Nanobody variants against a DUF4440 domain-containing protein from Bacilli

The starting design was a 124-residue nanobody that sat against its target, a DUF4440 domain-containing protein from Bacilli, mainly through CDR2 and CDR3.

Target: MKPENRESGQFIEVLHPDFKEFGMSGKVYDRSDFECIELHVAEYEISDFQVEHLAEDCRLCTYTLIDHTRHIKTNRTSIWKMHEGDWKLLFHQGTVKQDPY

Starting nanobody: QVQLQESGGGLVQAGGSLRLSCTTSGFTSSAYVISWFRQAPGEEREFVGAIIVLLGHTDYADSVKGRFTISRDNAKNTFYLQMNSLKTEDTAVYYCAKIPAPLGYRRPSDVEYWGQGTQVTVSS

A model of the two together, with the target as the first chain:
């Protein structure tokens, strides 16, 4: 089988078995919610990316994500954990950055 | 085995454009990052931009933001660095790089595999 077939690129392949996301609406998602999801192509830009080593097998990433299509900025938190030799996304949460009045 | 090969470098007038290509093979992970770095003579390699491959998220150094764009071809084995509005200070050897996860991608020490580099020279 060709190597590119093993690199299918499905989003679910980056998710830890115990993955959880708090959506911006407050809805909670787990890995099963992404079994048939194909990622939407959008112009996303990261700023202020930072990573903290919580443990040898655990990383905390924080950043701002800019959606150039919808003109929305969000603050993002991701926790990555080593699982069976690969880094997997364990937790994700985004919060919309509000305009000040 | 992981391989990265850059192409598309050359001589260009200030204000001009170039598109660099990075052809990839042998990748087995789905959560990797492709970054572009550059190195002028006597300088350290500096971050230019990155794409977090499965997520499509991009990040750019402030010095190139708005002028450079990273993209991927439909065959998913080639990444592009589109460089517009080039300046003489953009003159450098440009490297594409593979990083195994989006856990840091702005430092040369984050890189798992480097390409061979391609020269870009911007004349006044």
């Amino acid at each position: 089988m060709k190597p590119e077939n093993r690199e299918s690129g499905q989003f679910i392949e980056v998710l830890h078995p115990d993955f959880k996301e708090f959506g911006m609406s407050g809805k909670v998602y787990d890995r099963s919610d992404f079994e048939c999801i194909e990622l939407h192509v959008a112009e996303y830009e990261i700023s202020d990316f930072q990573v903290e080593h919580l443990a040898e097998d655990c990383r905390l990433c924080t950043y701002t994500l800019i959606d150039h299509t919808r003109h929305i900025k969000t603050n993002r938190t991701s926790i990555w954990k080593m699982h069976e030799g690969d880094w997997k996304l364990l937790f994700h949460q985004g919060t919309v950055k509000q305009d000040p009045y | 085995q992981v391989q990265l090969q850059e192409s598309g470098g050359g001589l260009v007038q200030a204000g001009g454009s170039l598109r660099l290509s990075c052809t990839t093979s042998g990748f087995t992970s789905s959560a990797y990052v492709i970054s572009w770095f550059r190195q002028a003579p006597g300088e350290e390699r500096e971050f230019v931009g990155a794409i977090i491959v499965l997520l499509g998220h991009t990040d750019y150094a402030d010095s190139v933001k708005g002028r450079f764009t990273i993209s991927r071809d439909n065959a998913k084995n080639t990444f592009y660095l589109q460089m517009n509005s080039l300046k003489t200070e953009d003159t450098a050897v440009y490297y594409c790089a593979k990083i195994p996860a989006p856990l840091g991608y702005r430092r040369p020490s984050d890189v798992e595999y480097w390409g061979q580099g391609t020269q870009v020279t911007v004349s006044s």

Numbering is sequential along each chain and follows no antibody scheme. In CDR2, Thr58 made backbone hydrogen bonds with the target strand at Tyr44 and Ile46, while the binder's Ile52, His57 and Asp59 gathered around that isoleucine. CDR3 lay across target Phe49, Arg59, Trp80 and Trp87, and CDR1 reached target Glu7, Val14 and Trp80. All structures and binding changes described here are computational predictions, not experimental observations.

1. Isoleucine 52 to aspartate, aspartate 59 to tyrosine and glycine 104 to arginine together were predicted to weaken binding greatly. No reliable pose emerged. Burying a carboxylate against target Ile46 could have been costly, but the three edits could not be separated.

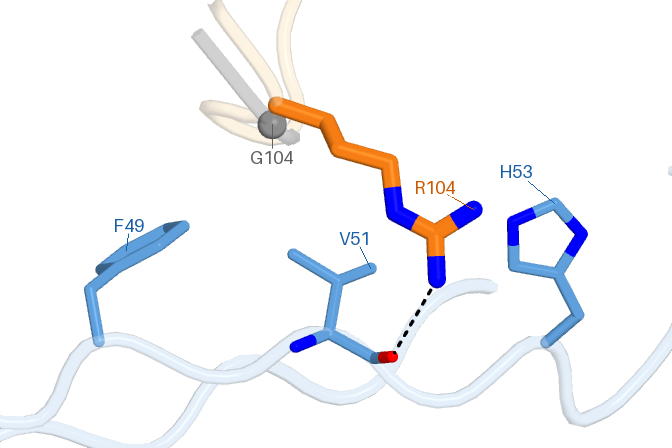
Glycine 104 to arginine, with the old residue in gray, the new side chain in orange and target Phe49, Val51 and His53 in blue. Here and below, any dashes link polar atoms that lie close in one sampled model; only those that persist from model to model count as bonds in the text.

2. Alanine 31 to leucine left predicted affinity about level with the start, which remained the running best. Both side chains met target Val14 and Trp80, and binder Leu54 gained contacts with target Gln10 and Phe11. The site seemed to accept extra bulk without rewarding it.

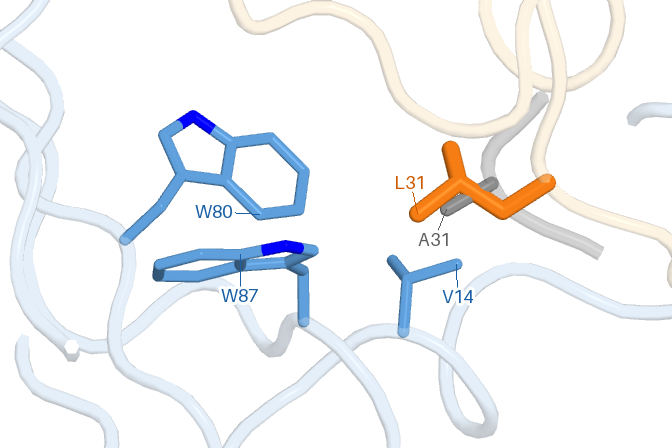
Alanine 31 to leucine, with target Val14, Trp80 and Trp87.

3. Glycine 104 to aspartate strengthened the modelled interaction and became the running best. Glycine had only grazed target Phe49, whereas aspartate rested against target Val51. Neighbouring contacts were redistributed, with binder Pro102 gaining target Arg59 and Trp87. Replacing a flexible glycine may have steadied CDR3.

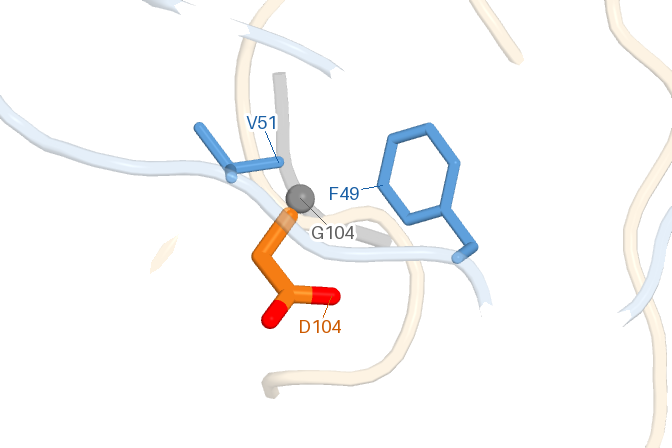
Glycine 104 to aspartate, with target Phe49 and Val51.

4. Arginine 106 to lysine made little difference to predicted binding and was not kept. Arginine had leaned on target Phe49 and hydrogen-bonded to its backbone. Lysine found no lasting contact, and the pose shifted at the expense of some CDR2 contacts, so the contacts did not explain the level result.

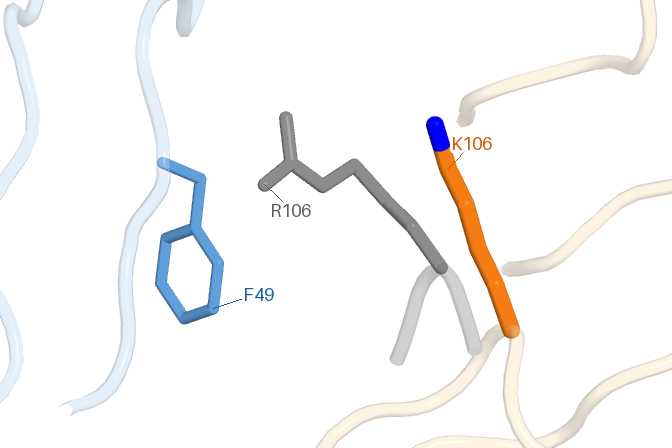
Arginine 106 to lysine, with target Phe49.

5. Proline 102 to phenylalanine gave a poorer predicted binder. Proline had nestled among target Arg59, Trp80 and Trp87; phenylalanine kept only Trp80 and reached Phe49. The nanobody shifted and its Ile52 and His57 lost contacts, suggesting that the large ring did not fit the original pose.

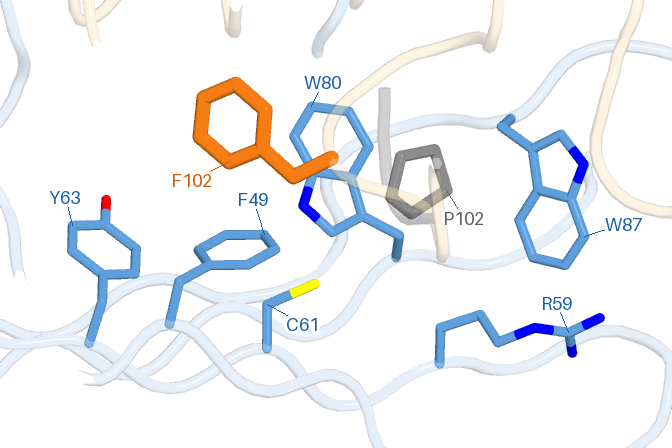
Proline 102 to phenylalanine, with target Phe49, Arg59, Trp80 and Trp87.

6. Leucine 103 to aspartate lowered predicted affinity. Leucine had lain against target Arg59, while aspartate only brushed it and target Phe49 and Val51. No salt bridge appeared despite the opposite charges, so this arginine probably served more as a packing surface.

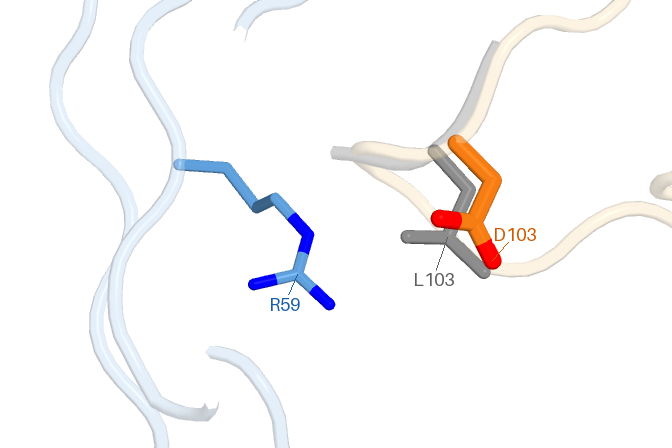
Leucine 103 to aspartate, with target Arg59.

7. Leucine 55 to phenylalanine, proline 102 to alanine and tyrosine 105 to arginine left the modelled interaction about as strong, and none was carried forward. In a shifted pose, Phe55 still met target Phe11, Arg105 still met target Phe49, and Ala102 kept both target tryptophans but not Arg59. Each edit may have been tolerated, or their effects may have cancelled.

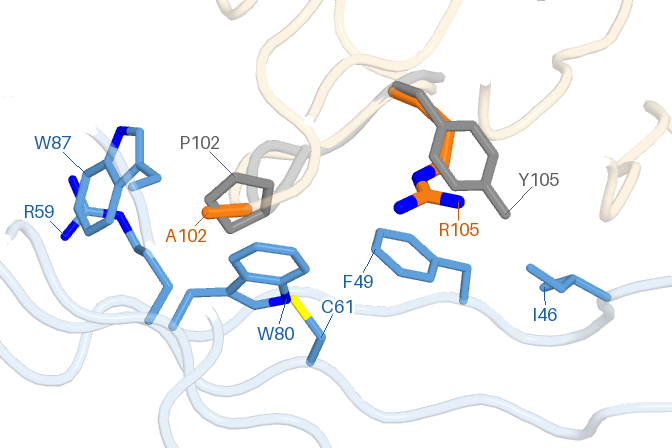
Proline 102 to alanine and tyrosine 105 to arginine, with target Phe49, Arg59, Trp80 and Trp87.

8. Tyrosine 105 to isoleucine was predicted to weaken binding. The contact with target Phe49 disappeared, and as the pose moved, binder Ile52 left target Ile46 for Phe49. The shorter, branched side chain apparently lacked the reach of the tyrosine ring.

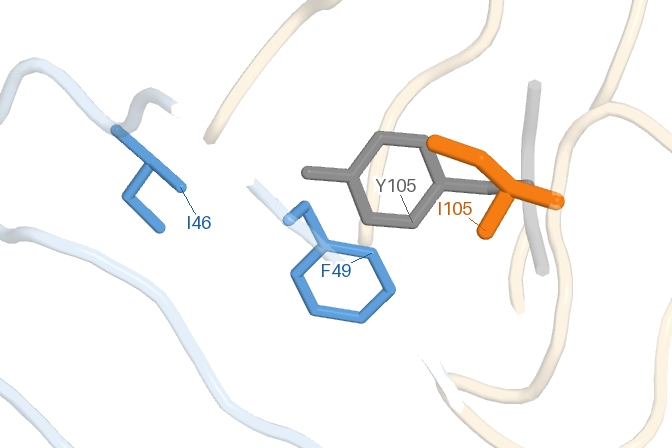
Tyrosine 105 to isoleucine, with target Ile46 and Phe49.

9. Proline 102 to asparagine made predicted affinity far lower. The nanobody could no longer be placed with confidence, leaving no new contacts to inspect. A short polar side chain may have been hard to bury beside target Trp80 and Trp87, where proline had sat.

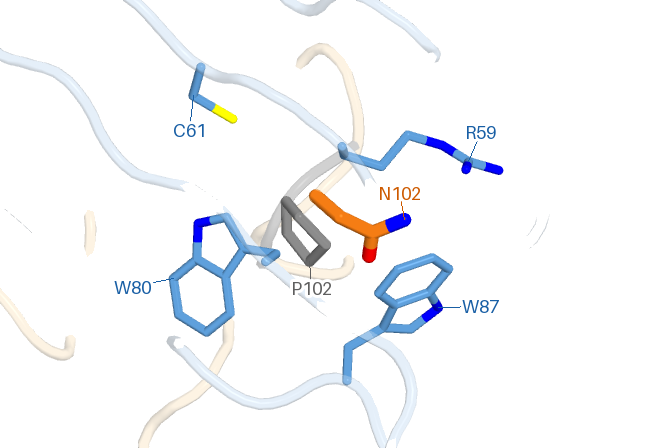
Proline 102 to asparagine, with target Arg59, Trp80 and Trp87.

10. Arginine 106 to valine produced a much poorer predicted binder, again without a dependable pose. Valine's side chain could not replace the hydrogen bond to target Phe49, but lysine had lost that bond harmlessly. Lost length or charge, or branching near the backbone, seemed likelier causes.

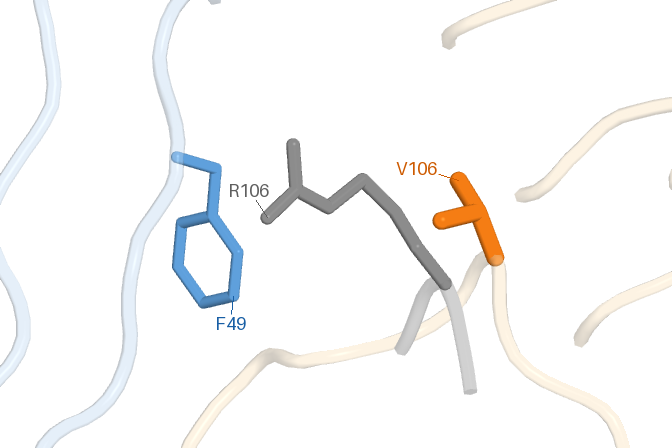
Arginine 106 to valine, with target Phe49.

11. With tyrosine 105 to asparagine, the modelled interaction got weaker. Asparagine held no stable contact, the pose shifted, and binder Ile52 again traded target Ile46 for Phe49. Similar behaviour from a polar and a nonpolar replacement pointed to size and shape more than polarity.

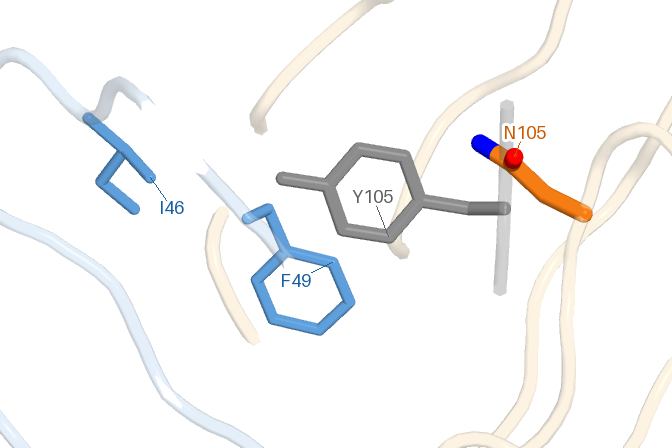
Tyrosine 105 to asparagine, with target Ile46 and Phe49.

12. Histidine 57 to alanine was predicted to strengthen binding greatly, and joined Asp104 in the running best. Alanine kept the contacts with target Tyr44 and Ile46 and gave up Leu65. No added contact explained the gain; perhaps the histidine ring had crowded the adjacent backbone pairing.

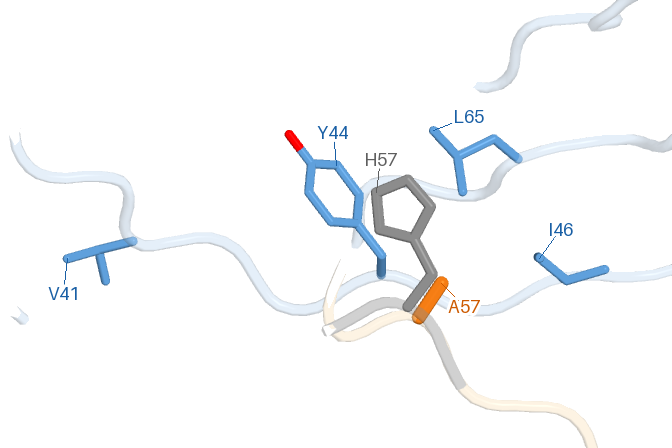
Histidine 57 to alanine, with target Tyr44, Ile46 and Leu65.

13. Tyrosine 105 to valine sharply lowered predicted affinity relative to the new running best. Valine still touched target Phe49, but binder Arg106 lost its hold on that residue, and binder Ala57 lost target Ile46. The larger tyrosine seemed to support contacts beyond its own.

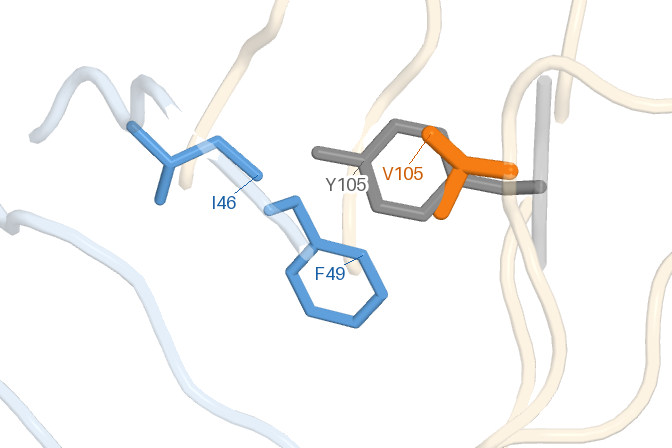
Tyrosine 105 to valine, with target Ile46 and Phe49.

14. Arginine 106 to isoleucine made the modelled interaction much weaker. Isoleucine only skimmed target Phe49 and made no hydrogen bond. Taken with valine and lysine, this suggested that the position suited a long, flexible, positive side chain over a branched hydrophobic one.

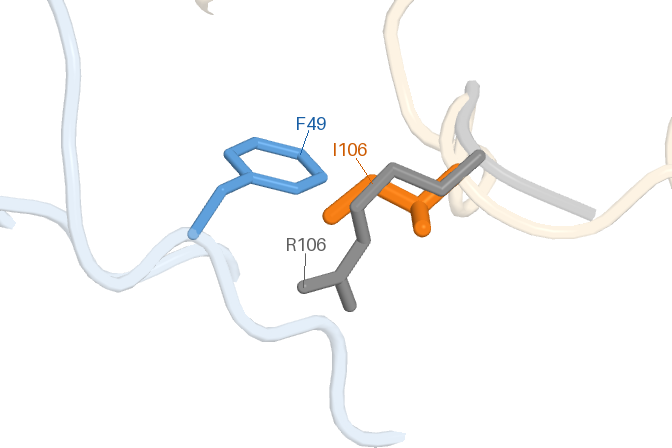
Arginine 106 to isoleucine, with target Phe49.

15. Proline 102 to glutamine left predicted binding essentially unchanged, and proline stayed. Glutamine retained target Arg59, Trp80 and Trp87, although binder Leu103 and Arg106 each lost some packing. Its extra methylene may have allowed a fit that asparagine could not manage, though Ala57 was present only in this later comparison.

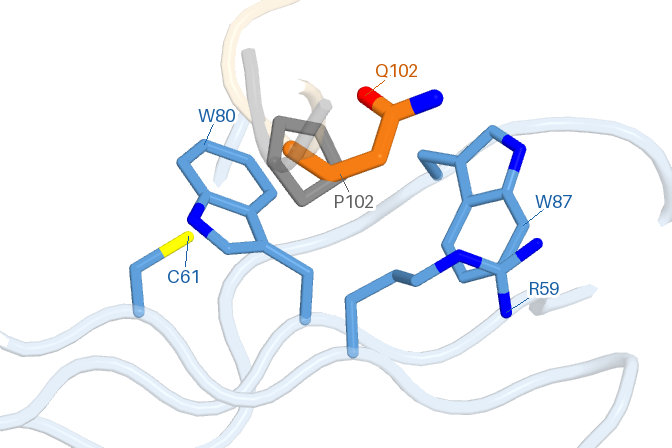
Proline 102 to glutamine, with target Arg59, Trp80 and Trp87.

16. Isoleucine 52 to histidine, threonine 58 to valine and leucine 103 to tyrosine gave a better predicted binder, and all three entered the running best. His52 stayed against target Ile46, and Val58 preserved the backbone pairing. Tyr103 covered target Trp87 as well as Arg59, and the backbone of binder Pro102 gained a hydrogen bond to that arginine, while binder Arg106 let go of target Phe49. The broader aromatic surface may have helped, but no edit was tested alone.

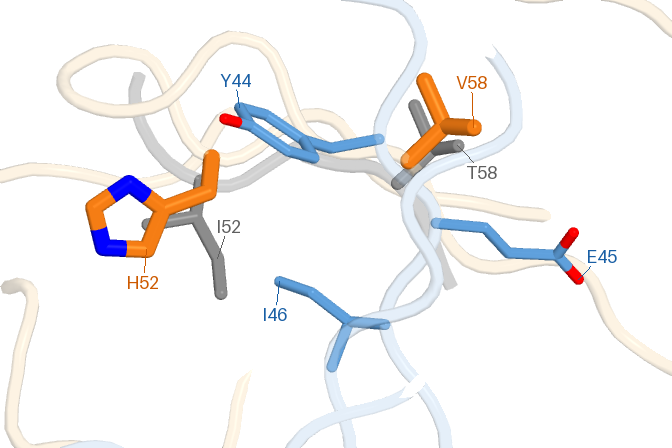
Threonine 58 to valine and isoleucine 52 to histidine, with target Tyr44, Glu45 and Ile46.

17. Alanine 57 to valine was predicted to weaken binding severely. Valine still met target Tyr44 and Ile46, but binder His52 lost its contact with that isoleucine. As with histidine at 57, extra bulk probably kept CDR2 from settling against the strand.

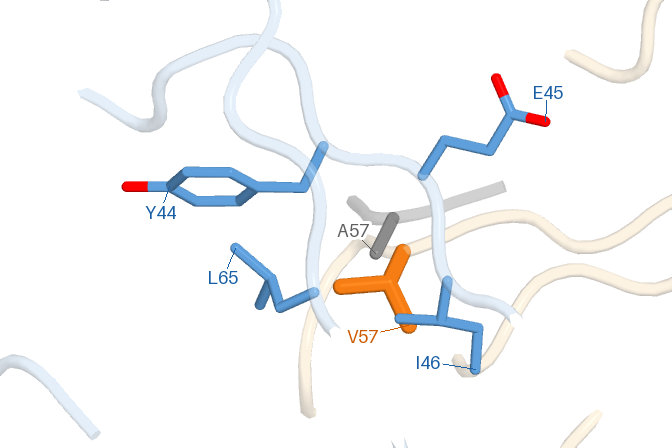
Alanine 57 to valine, with target Tyr44, Ile46 and Leu65.

The best design overall was variant 16, carrying His52, Ala57, Val58, Tyr103 and Asp104. Its predicted affinity was far higher than that of the start, and its interface was modelled with confidence.

Final nanobody: QVQLQESGGGLVQAGGSLRLSCTTSGFTSSAYVISWFRQAPGEEREFVGAIHVLLGAVDYADSVKGRFTISRDNAKNTFYLQMNSLKTEDTAVYYCAKIPAPYDYRRPSDVEYWGQGTQVTVSS

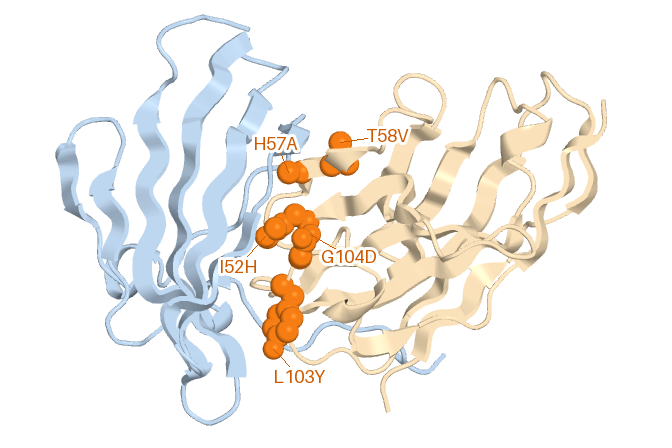
The final complex, with the target in pale blue, the nanobody in pale orange and side chains that differ from the start as orange spheres.

The predictions favored a binder that held two patches of this target. At the target strand bearing Tyr44 and Ile46, they favored backbone pairing through binder position 58, made by either threonine or valine, next to a very small residue at 57, where alanine far outdid histidine and valine. Around this patch, the final binder's Leu54 met target Phe11 and Val14, and its framework Lys65 and Arg72 formed salt bridges with target Glu45 and Glu7 respectively, though no variant tested those positions.

At target Phe49, Arg59, Trp80 and Trp87, the predictions favored a CDR3 with proline at 102 (glutamine was tolerated), a sizeable hydrophobic or aromatic residue at 103, aspartate over glycine at 104, a long-reaching side chain such as tyrosine at 105, and arginine or lysine at 106. They argued against bulk at 57, phenylalanine or asparagine at 102, aspartate at 103, short side chains at 105, and valine or isoleucine at 106.